# Designing a nanobody against an Activator of Hsp90 ATPase homologue

The target is an Activator of Hsp90 ATPase homologue 1/2-like C-terminal domain-containing protein from Bacteroidota.

Target sequence: MAKIIRHQFFYSHPQETVWEYLTKPELMEQWLMKNDFQPIIGQDFQFRTNPIPGLNFDGIFYCKVLEIVPFSRLSYSWKSGPGEGKITLDSIVIWELKPTDKGTEVFLEHSGFAKKENLDFYNGLYTGWLEKFDKIKNLLDAAEHGTINA

Starting nanobody, numbered sequentially along the chain: QVQLVESGGGLVQAGGSLRLSCAASGSISKIKIHGWYRQAPGKQRELVAAINKSGATAYADSVKGRFTISRGNAKNTVYLQMNSLSVEDTAVYYCAAYLLNLGFLIYPGGKKDYWGQGTQVTVSS

A model of the two together, with the target as the first chain:
């Protein structure tokens, strides 16, 4: 059975403000990874972090923007591997934002973990995404109070 | 330097409930994620549920709606409430704690992760 990461979080912040943390490279770097994201359908971009040789991971996620619906939906491919052109994970990340009376519901779906060899990445990404939602919350709360010292 | 001790496993009839506990000691203030994993005979260990420092939770699809992860008032104990159990839930259940995020990925077997000894859950038909 294919495995899918699904998370749902609520932020007590406007949809447009939450959207900025998903689409501005300098904000994304504060909670996720160094990146050269551009909000242009079809644009290739990368996230960069430390290699993990034991997981066949060279520290780079190779991505392509698939969908953008301003303030509500963003999706991109998410490929990784040991480097030198080899890809061992080929997946898709989907973000959806829905406004509410008191803030923004955020939905994450990360799929493409059909093969047995992706299980360690699945577990790492599952818990990794859960931790990153806390980082976004802290940054949003700090920015509202004027206390961000990035 | 975190120690994790699971308890609450045992034999239960299908449709029944169990509550697993994971008591943490040592340098617990640095824990970023607590998780419950399980391993059935002949299968790879799989993530069941996780809870982050602020209390947000996530669940594997196979247990969503039936299992609940929670943290005790003192925040050194994590629970897994398992309802509507079936024979497919039979496994050794492991508590895990992850102290630091080394880059993006948090993974089993990495440095700064800790595991309990496991507790057997057996669901009879």
């Amino acid at each position: 059975m294919a495995k899918i990461i699904r998370h749902q979080f609520f932020y007590s912040h406007p949809q447009e403000t939450v959207w900025e943390y998903l689409t501005k490279p300098e904000l994304m770097e504060q909670w996720l990874m160094k990146n050269d994201f551009q909000p242009i359908i079809g644009q290739d971009f990368q996230f960069r972090t430390n290699p993990i040789p034991g997981l066949n991971f060279d520290g780079i996620f190779y991505c392509k923007v698939l969908e953008i619906v301003p303030f509500s939906r963003l999706s991109y491919s998410w490929k990784s591997g040991p480097g030198e052109g080899k890809i061992t994970l080929d997946s898709i990340v989907i973000w959806e934002l829905k406004p509410t009376d008191k803030g923004t519901e955020v939905f994450l779906e990360h799929s493409g973990f059909a093969k047995k060899e992706n299980l360690d990445f699945y577990n790492g990404l599952y818990t990794g995404w859960l931790e990153k939602f806390d980082k976004i919350k802290n940054l949003l709360d700090a920015a509202e109070h004027g206390t961000i010292n990035a | 330097q975190v120690q994790l001790v699971e308890s609450g496993g045992g034999l239960v009839q299908a449709g029944g409930s169990l509550r697993l506990s994971c008591a943490a000691s040592g340098s617990i203030s640095k824990i970023k994620i607590h998780g419950w994993y399980r391993q059935a005979p002949g299968k790879q260990r799989e993530l069941v549920a996780a809870i982050n420092k602020s209390g947000a939770t996530a669940y594997a699809d196979s247990v969503k709606g039936r299992f609940t992860i929670s943290r005790g008032n003192a925040k050194n104990t994590v629970y897994l409430q398992m309802n509507s159990l079936s024979v497919e839930d039979t496994a050794v259940y492991y508590c895990a704690a992850y102290l630091l995020n080394l880059g993006f990925l948090i993974y089993p077997g990495g440095k700064k992760d800790y595991w309990g000894q496991g507790t057997q859950v057996t669901v009879s038909s």

Nothing here is measured in a laboratory: all structures and effects on binding are a model's predictions.

## Trial 1

Q: What does T57Y do in the binder's CDR2?

A: It is expected to make little difference. Threonine only grazes target L130, and tyrosine adds a marginal contact with target H7, while binder A58 loses its packing against L130. The starting design stays.

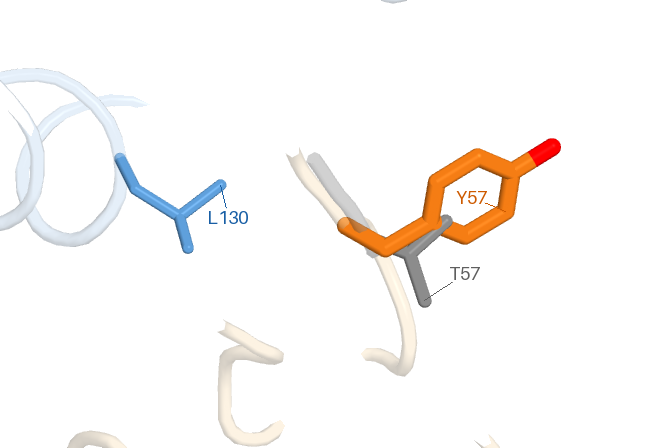
T57Y beside target L130, with the old side chain gray, the new one orange and the target blue. The close-ups each come from a single predicted structure, whose polar contacts are dashed; the description keeps to bonds found in a majority of the models.

## Trial 2

Q: How does T57I fare together with F104T in CDR3?

A: The pair is expected to hurt badly and is dropped. Binder F104 normally nestles among target L32, M33, F61, W78, L125 and W129. Small, polar threonine probably cannot fill this hydrophobic pocket, but the variant cannot be placed reliably, and neither substitution is tested alone.

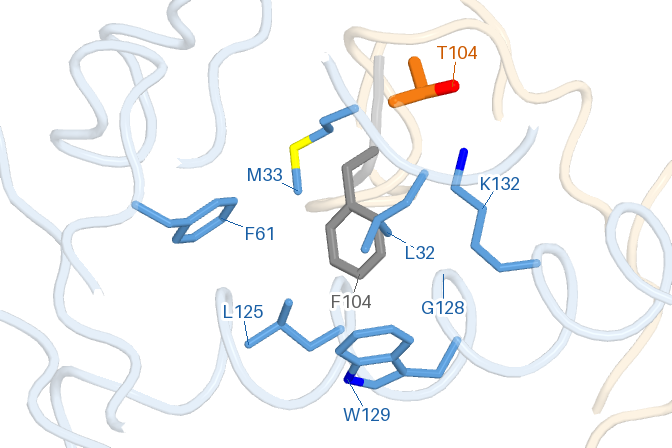
F104T, overlaid on the earlier pose, among target L32, M33, F61, L125 and W129.

## Trial 3

Q: What follows from Y107S in CDR3?

A: This is expected to hurt, so tyrosine stays. Its ring rests against target I52 and L55. Serine is probably too short to cover these nonpolar loop residues, although the variant's position on the target is uncertain.

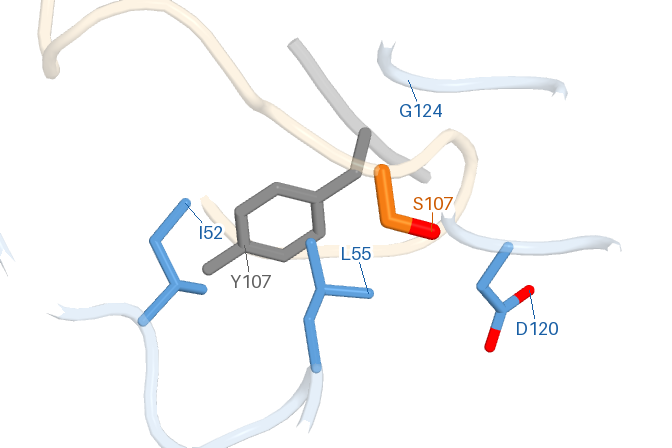
Y107S with target I52, L55, D120 and G124.

## Trial 4

Q: What is the effect of the neighbouring substitution I106R?

A: Predicted binding hardly changes, and isoleucine is retained. Binder I106 packs against target T127 and E131 and hydrogen-bonds to T127 through its backbone. Arginine merely brushes target L55, G124 and T127. The contacts do not explain why this loss is tolerated.

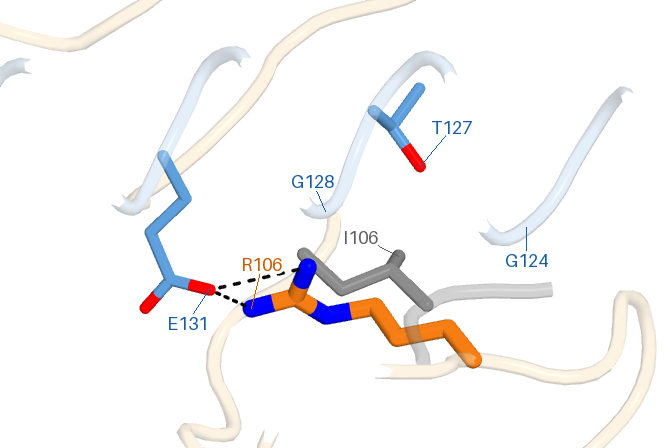
I106R near target G124, T127, G128 and E131.

## Trial 5

Q: How does CDR3 respond to L105D?

A: The substitution is expected to hurt and is discarded. Leucine lies against target I52, F57, F121, G124 and L125, whereas aspartate only skims target K132. Binder I106 also loses its hold on target T127. A carboxylate, which is costly to strip of water, seems ill suited to this oily patch.

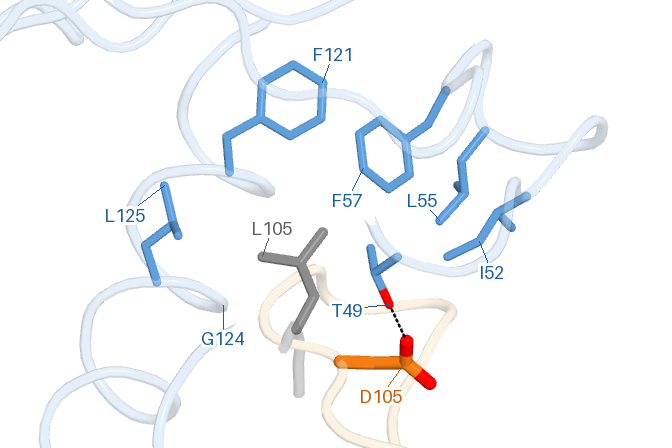
L105D with target I52, F57, F121, G124 and L125.

## Trial 6

Q: What does N52S do in CDR2?

A: It is expected to help, and the variant becomes the best design so far. Asparagine hydrogen-bonds to the backbone of target L130 and packs against L130 and D134. Serine instead hydrogen-bonds to target D134, already a partner of binder K53 and S54. Its short hydroxyl side chain may complete a snug set of donors around that carboxylate.

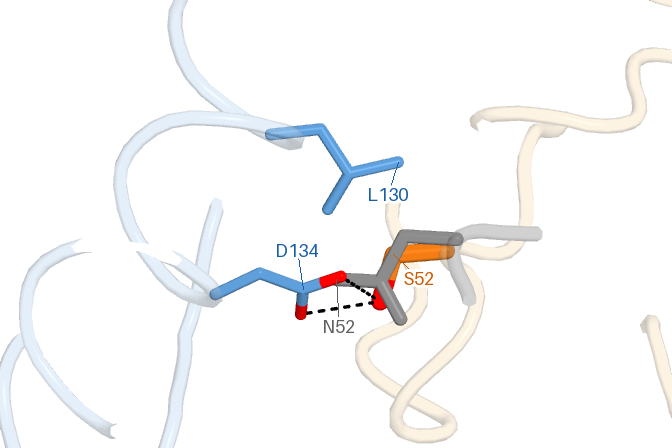
N52S beside target L130 and D134.

## Trial 7

Q: With S52 in place, what comes of S54H and A58Y in CDR2?

A: Together they are expected to hurt severely, and neither is kept. Binder S54 hydrogen-bonds to target D134, while A58 fits against target H7, Y126 and L130. Rings could crowd either site, but no dependable pose emerges to show which.

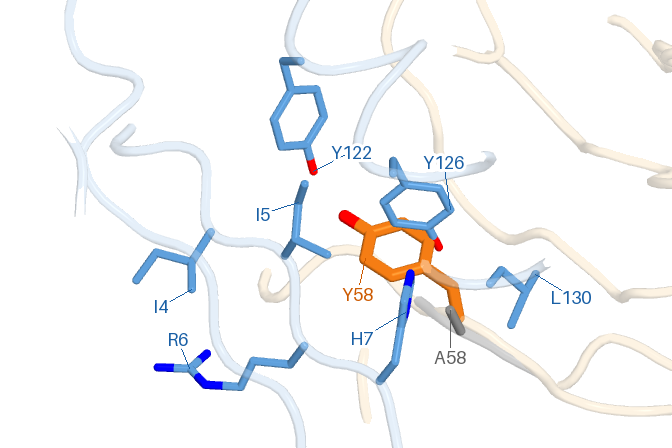
A58Y, superimposed on the earlier pose, near target R6, H7, Y126 and L130.

## Trial 8

Q: How do N101S and G110D in CDR3 affect the design?

A: The expected effect is neutral, and they are not carried forward. Neither position holds a lasting contact with the target before or after, which probably accounts for the indifference.

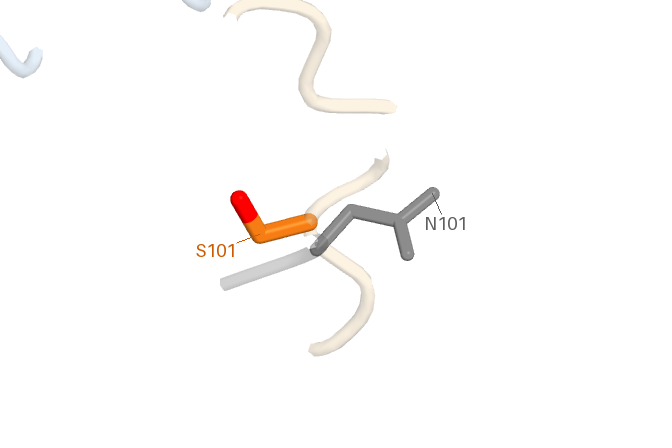
N101S, with no target residue near enough to draw.

## Trial 9

Q: What happens when CDR3 takes F104R and I106L?

A: This combination is expected to hurt and is set aside. Arginine gives up phenylalanine's pocket contacts and only grazes target K132. Leucine packs against target F57, F61, F121 and L125, but lacks isoleucine's backbone hydrogen bonds to target G124 and T127. The new packing apparently fails to repay the combined losses.

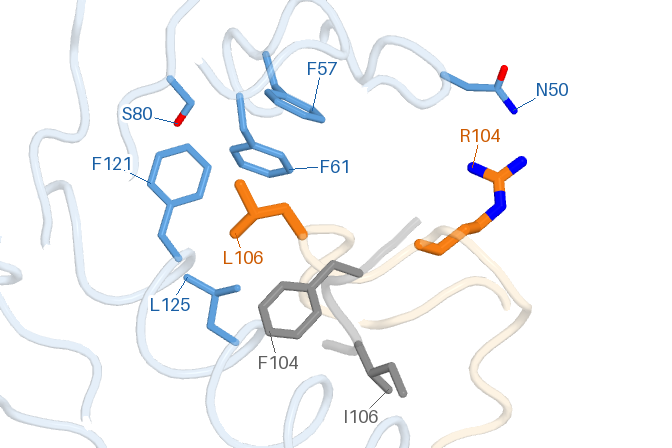
I106L and F104R near target F57, F61, F121 and L125, with the old binder overlaid on the new pose.

## Trial 10

Q: What about S52R and A56N in CDR2, plus I106H in CDR3?

A: The trio is expected to hurt greatly and is rejected. It replaces a hydrogen-bond partner of target D134, a methyl group against target F9 and an isoleucine along target T127, G128 and E131. Crowding in CDR2 is plausible, but there is no trustworthy pose and the blame cannot be divided.

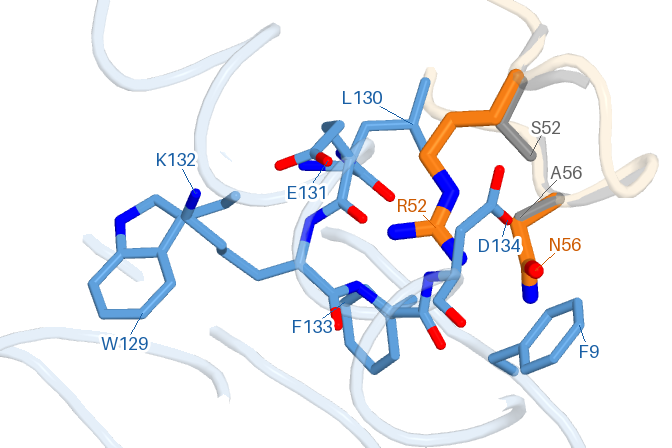
S52R and A56N, laid over the earlier pose, near target F9, L130, F133 and D134.

## Trial 11

Q: How do S54N and A58Y fare with Y98L in CDR3?

A: They are expected to hurt a great deal, so none stays. Binder Y98 ordinarily leans on target T127, and the variant's own contacts are uncertain. Both variants containing A58Y fare very poorly, suggesting little room beside target H7 and Y126, though both also replace binder S54.

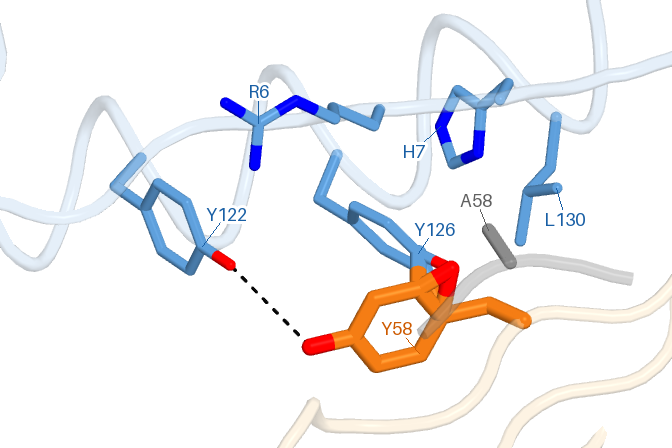
A58Y with target R6, H7, Y122, Y126 and L130.

## Trial 12

Q: What does I51H do in CDR2?

A: Histidine is expected to hurt and is not adopted. Either side chain scarcely reaches target L130, yet binder I33 loses its packing against target T127. The effect may be indirect, through the way I51 supports the binder's loops.

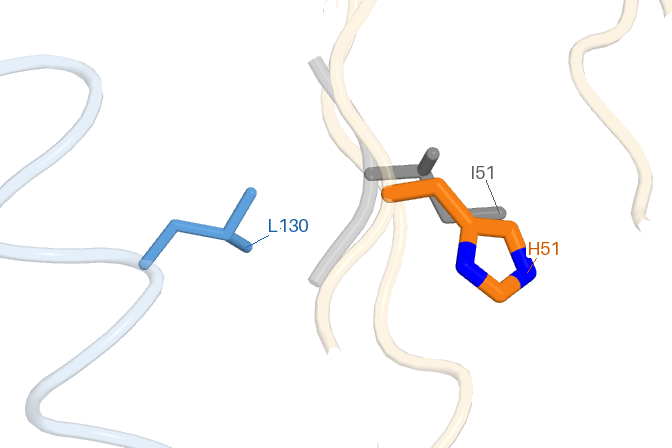
I51H near target L130.

## Trial 13

Q: What results from I33V, A58S and L100K, one in each CDR?

A: The set is expected to help, giving a new best design so far. Binder S58 hydrogen-bonds to target H7, Y126 and the backbone of R6, and binder A56 gains packing against target L130 and F133. V33 keeps only target E131 of isoleucine's partners, K100 has no stable contact, and binder Y59 loses its bond to target Y126. Serine's added hydroxyl is a plausible source of the gain, but no variant isolates it.

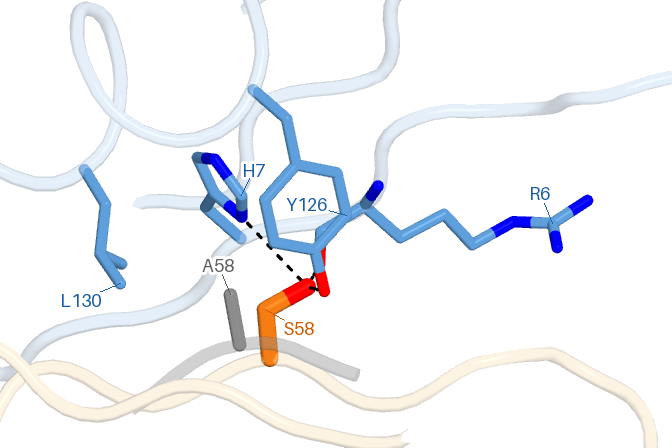
A58S among target R6, H7, Y126 and L130.

## Trial 14

Q: On this new background, what do V33K and F104V do?

A: They are expected to hurt and are dropped. Lysine packs against target T127 as well as E131, but valine loses the ring's contacts with target L32, M33, F61, L125 and W129, and the binder shifts. An underfilled pocket would fit all the F104 replacements, although each comes with a second substitution.

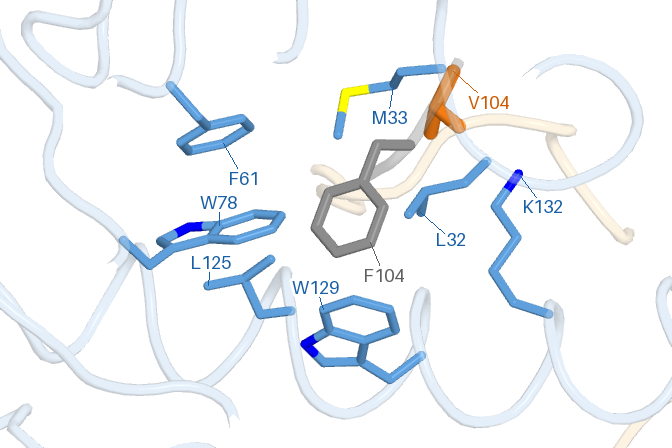
F104V with target L32, M33, F61, W78, L125 and W129.

## Trial 15

Q: How does V33P affect the design through CDR1?

A: Proline is expected to hurt, so valine remains. The contact with target E131 disappears, binder F104 loses target M33, and binder L105 loses target F121 and G124. Proline restricts the backbone and has no amide hydrogen, so a local distortion may spread to CDR3.

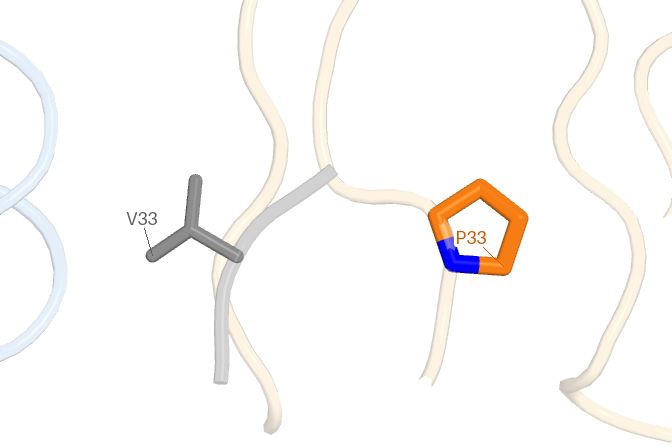
V33P, with the old binder overlaid on the new pose and no target residue close enough to draw.

## Trial 16

Q: What is the effect of T57S in CDR2?

A: No appreciable change is expected, and threonine stays. Both residues touch target Q8 and L130 only lightly, so threonine's extra methyl group appears to contribute little.

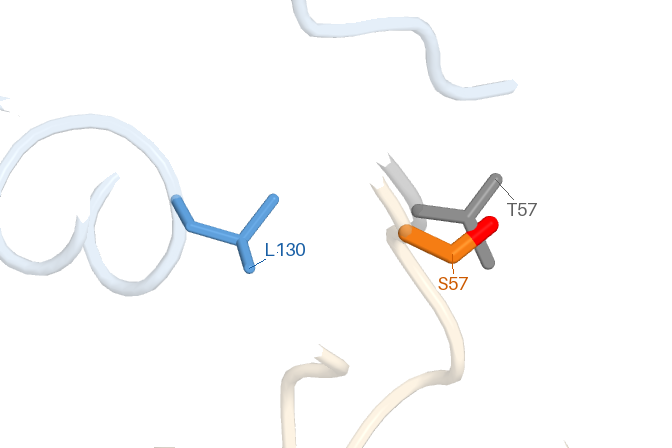
T57S beside target L130.

## Trial 17

Q: What comes of combining T57Y with I106V?

A: The pair is expected to help, and both enter the best design so far. Binder Y57 packs against target Q8, a strand residue, and forms both backbone and side-chain hydrogen bonds with it. V106 gives up packing on target E131 but recovers the backbone bonds to target G124 and T127 seen earlier with isoleucine. T57Y alone is neutral in trial 1, so the gain may come from valine, from the pairing, or from tyrosine's altered surroundings.

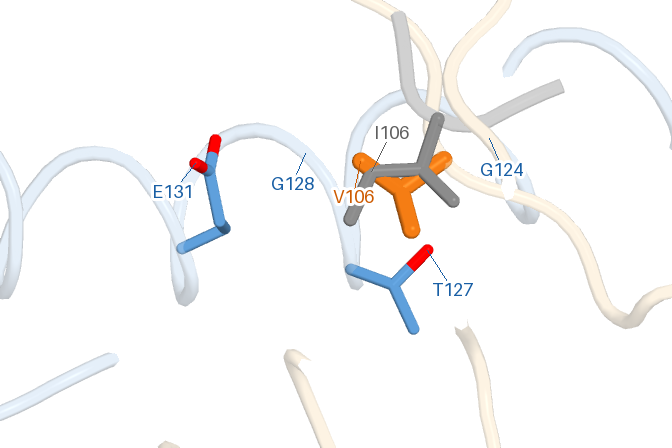
I106V against target G124, T127, G128 and E131.

## Trial 18

Q: How do K32Y in CDR1, Y57S and V106S fare together?

A: These substitutions are expected to hurt and are not kept. Binder Y32 packs against target E131 as lysine does. S57 keeps only the backbone bond to target Q8, and S106 loses valine's packing and its bonds to target G124 and T127. Binder L102 and Y107 lose contacts too. The serines look the likelier cause, though neither is isolated here.

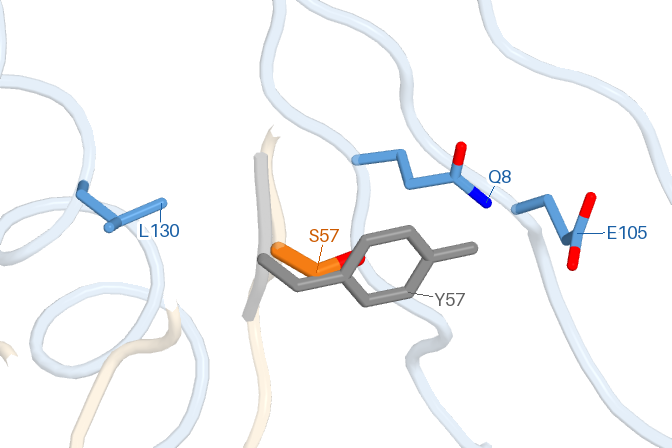
Y57S near target Q8, E105 and L130.

## What this target wants from a binder

The best design overall comes from trial 17 and carries I33V, N52S, T57Y, A58S, L100K and I106V. It is predicted to bind far better than the starting design, with moderate confidence in the modelled interface.

Final sequence: QVQLVESGGGLVQAGGSLRLSCAASGSISKIKVHGWYRQAPGKQRELVAAISKSGAYSYADSVKGRFTISRGNAKNTVYLQMNSLSVEDTAVYYCAAYLKNLGFLVYPGGKKDYWGQGTQVTVSS

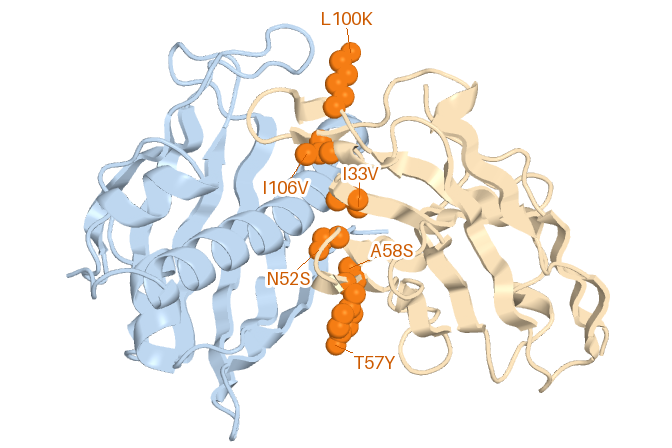
The final complex, with the target pale blue, the binder pale orange and the side chains that differ from the start as orange spheres.

In CDR3, the predictions favor hydrophobic side chains: phenylalanine at 104 for the pocket of target L32, M33, L125 and W129, leucine at 105 against target F121 and L125, and tyrosine at 107. Position 106 is more tolerant, with valine in the best design bonding through its backbone to the target helix.

In CDR2, they favor small residues: serines at 52 and 54 around target D134, alanine at 56 against target F9, and serine at 58 beside target H7 and Y126. In that setting, tyrosine at 57 pairs with target Q8. Several of these preferences rest on combined substitutions.

The predictions argue directly against aspartate at binder position 105, serine at 107, proline at 33 and histidine at 51. Less directly, they warn against removing the ring at 104 or adding bulk at 52, 54, 56 and 58.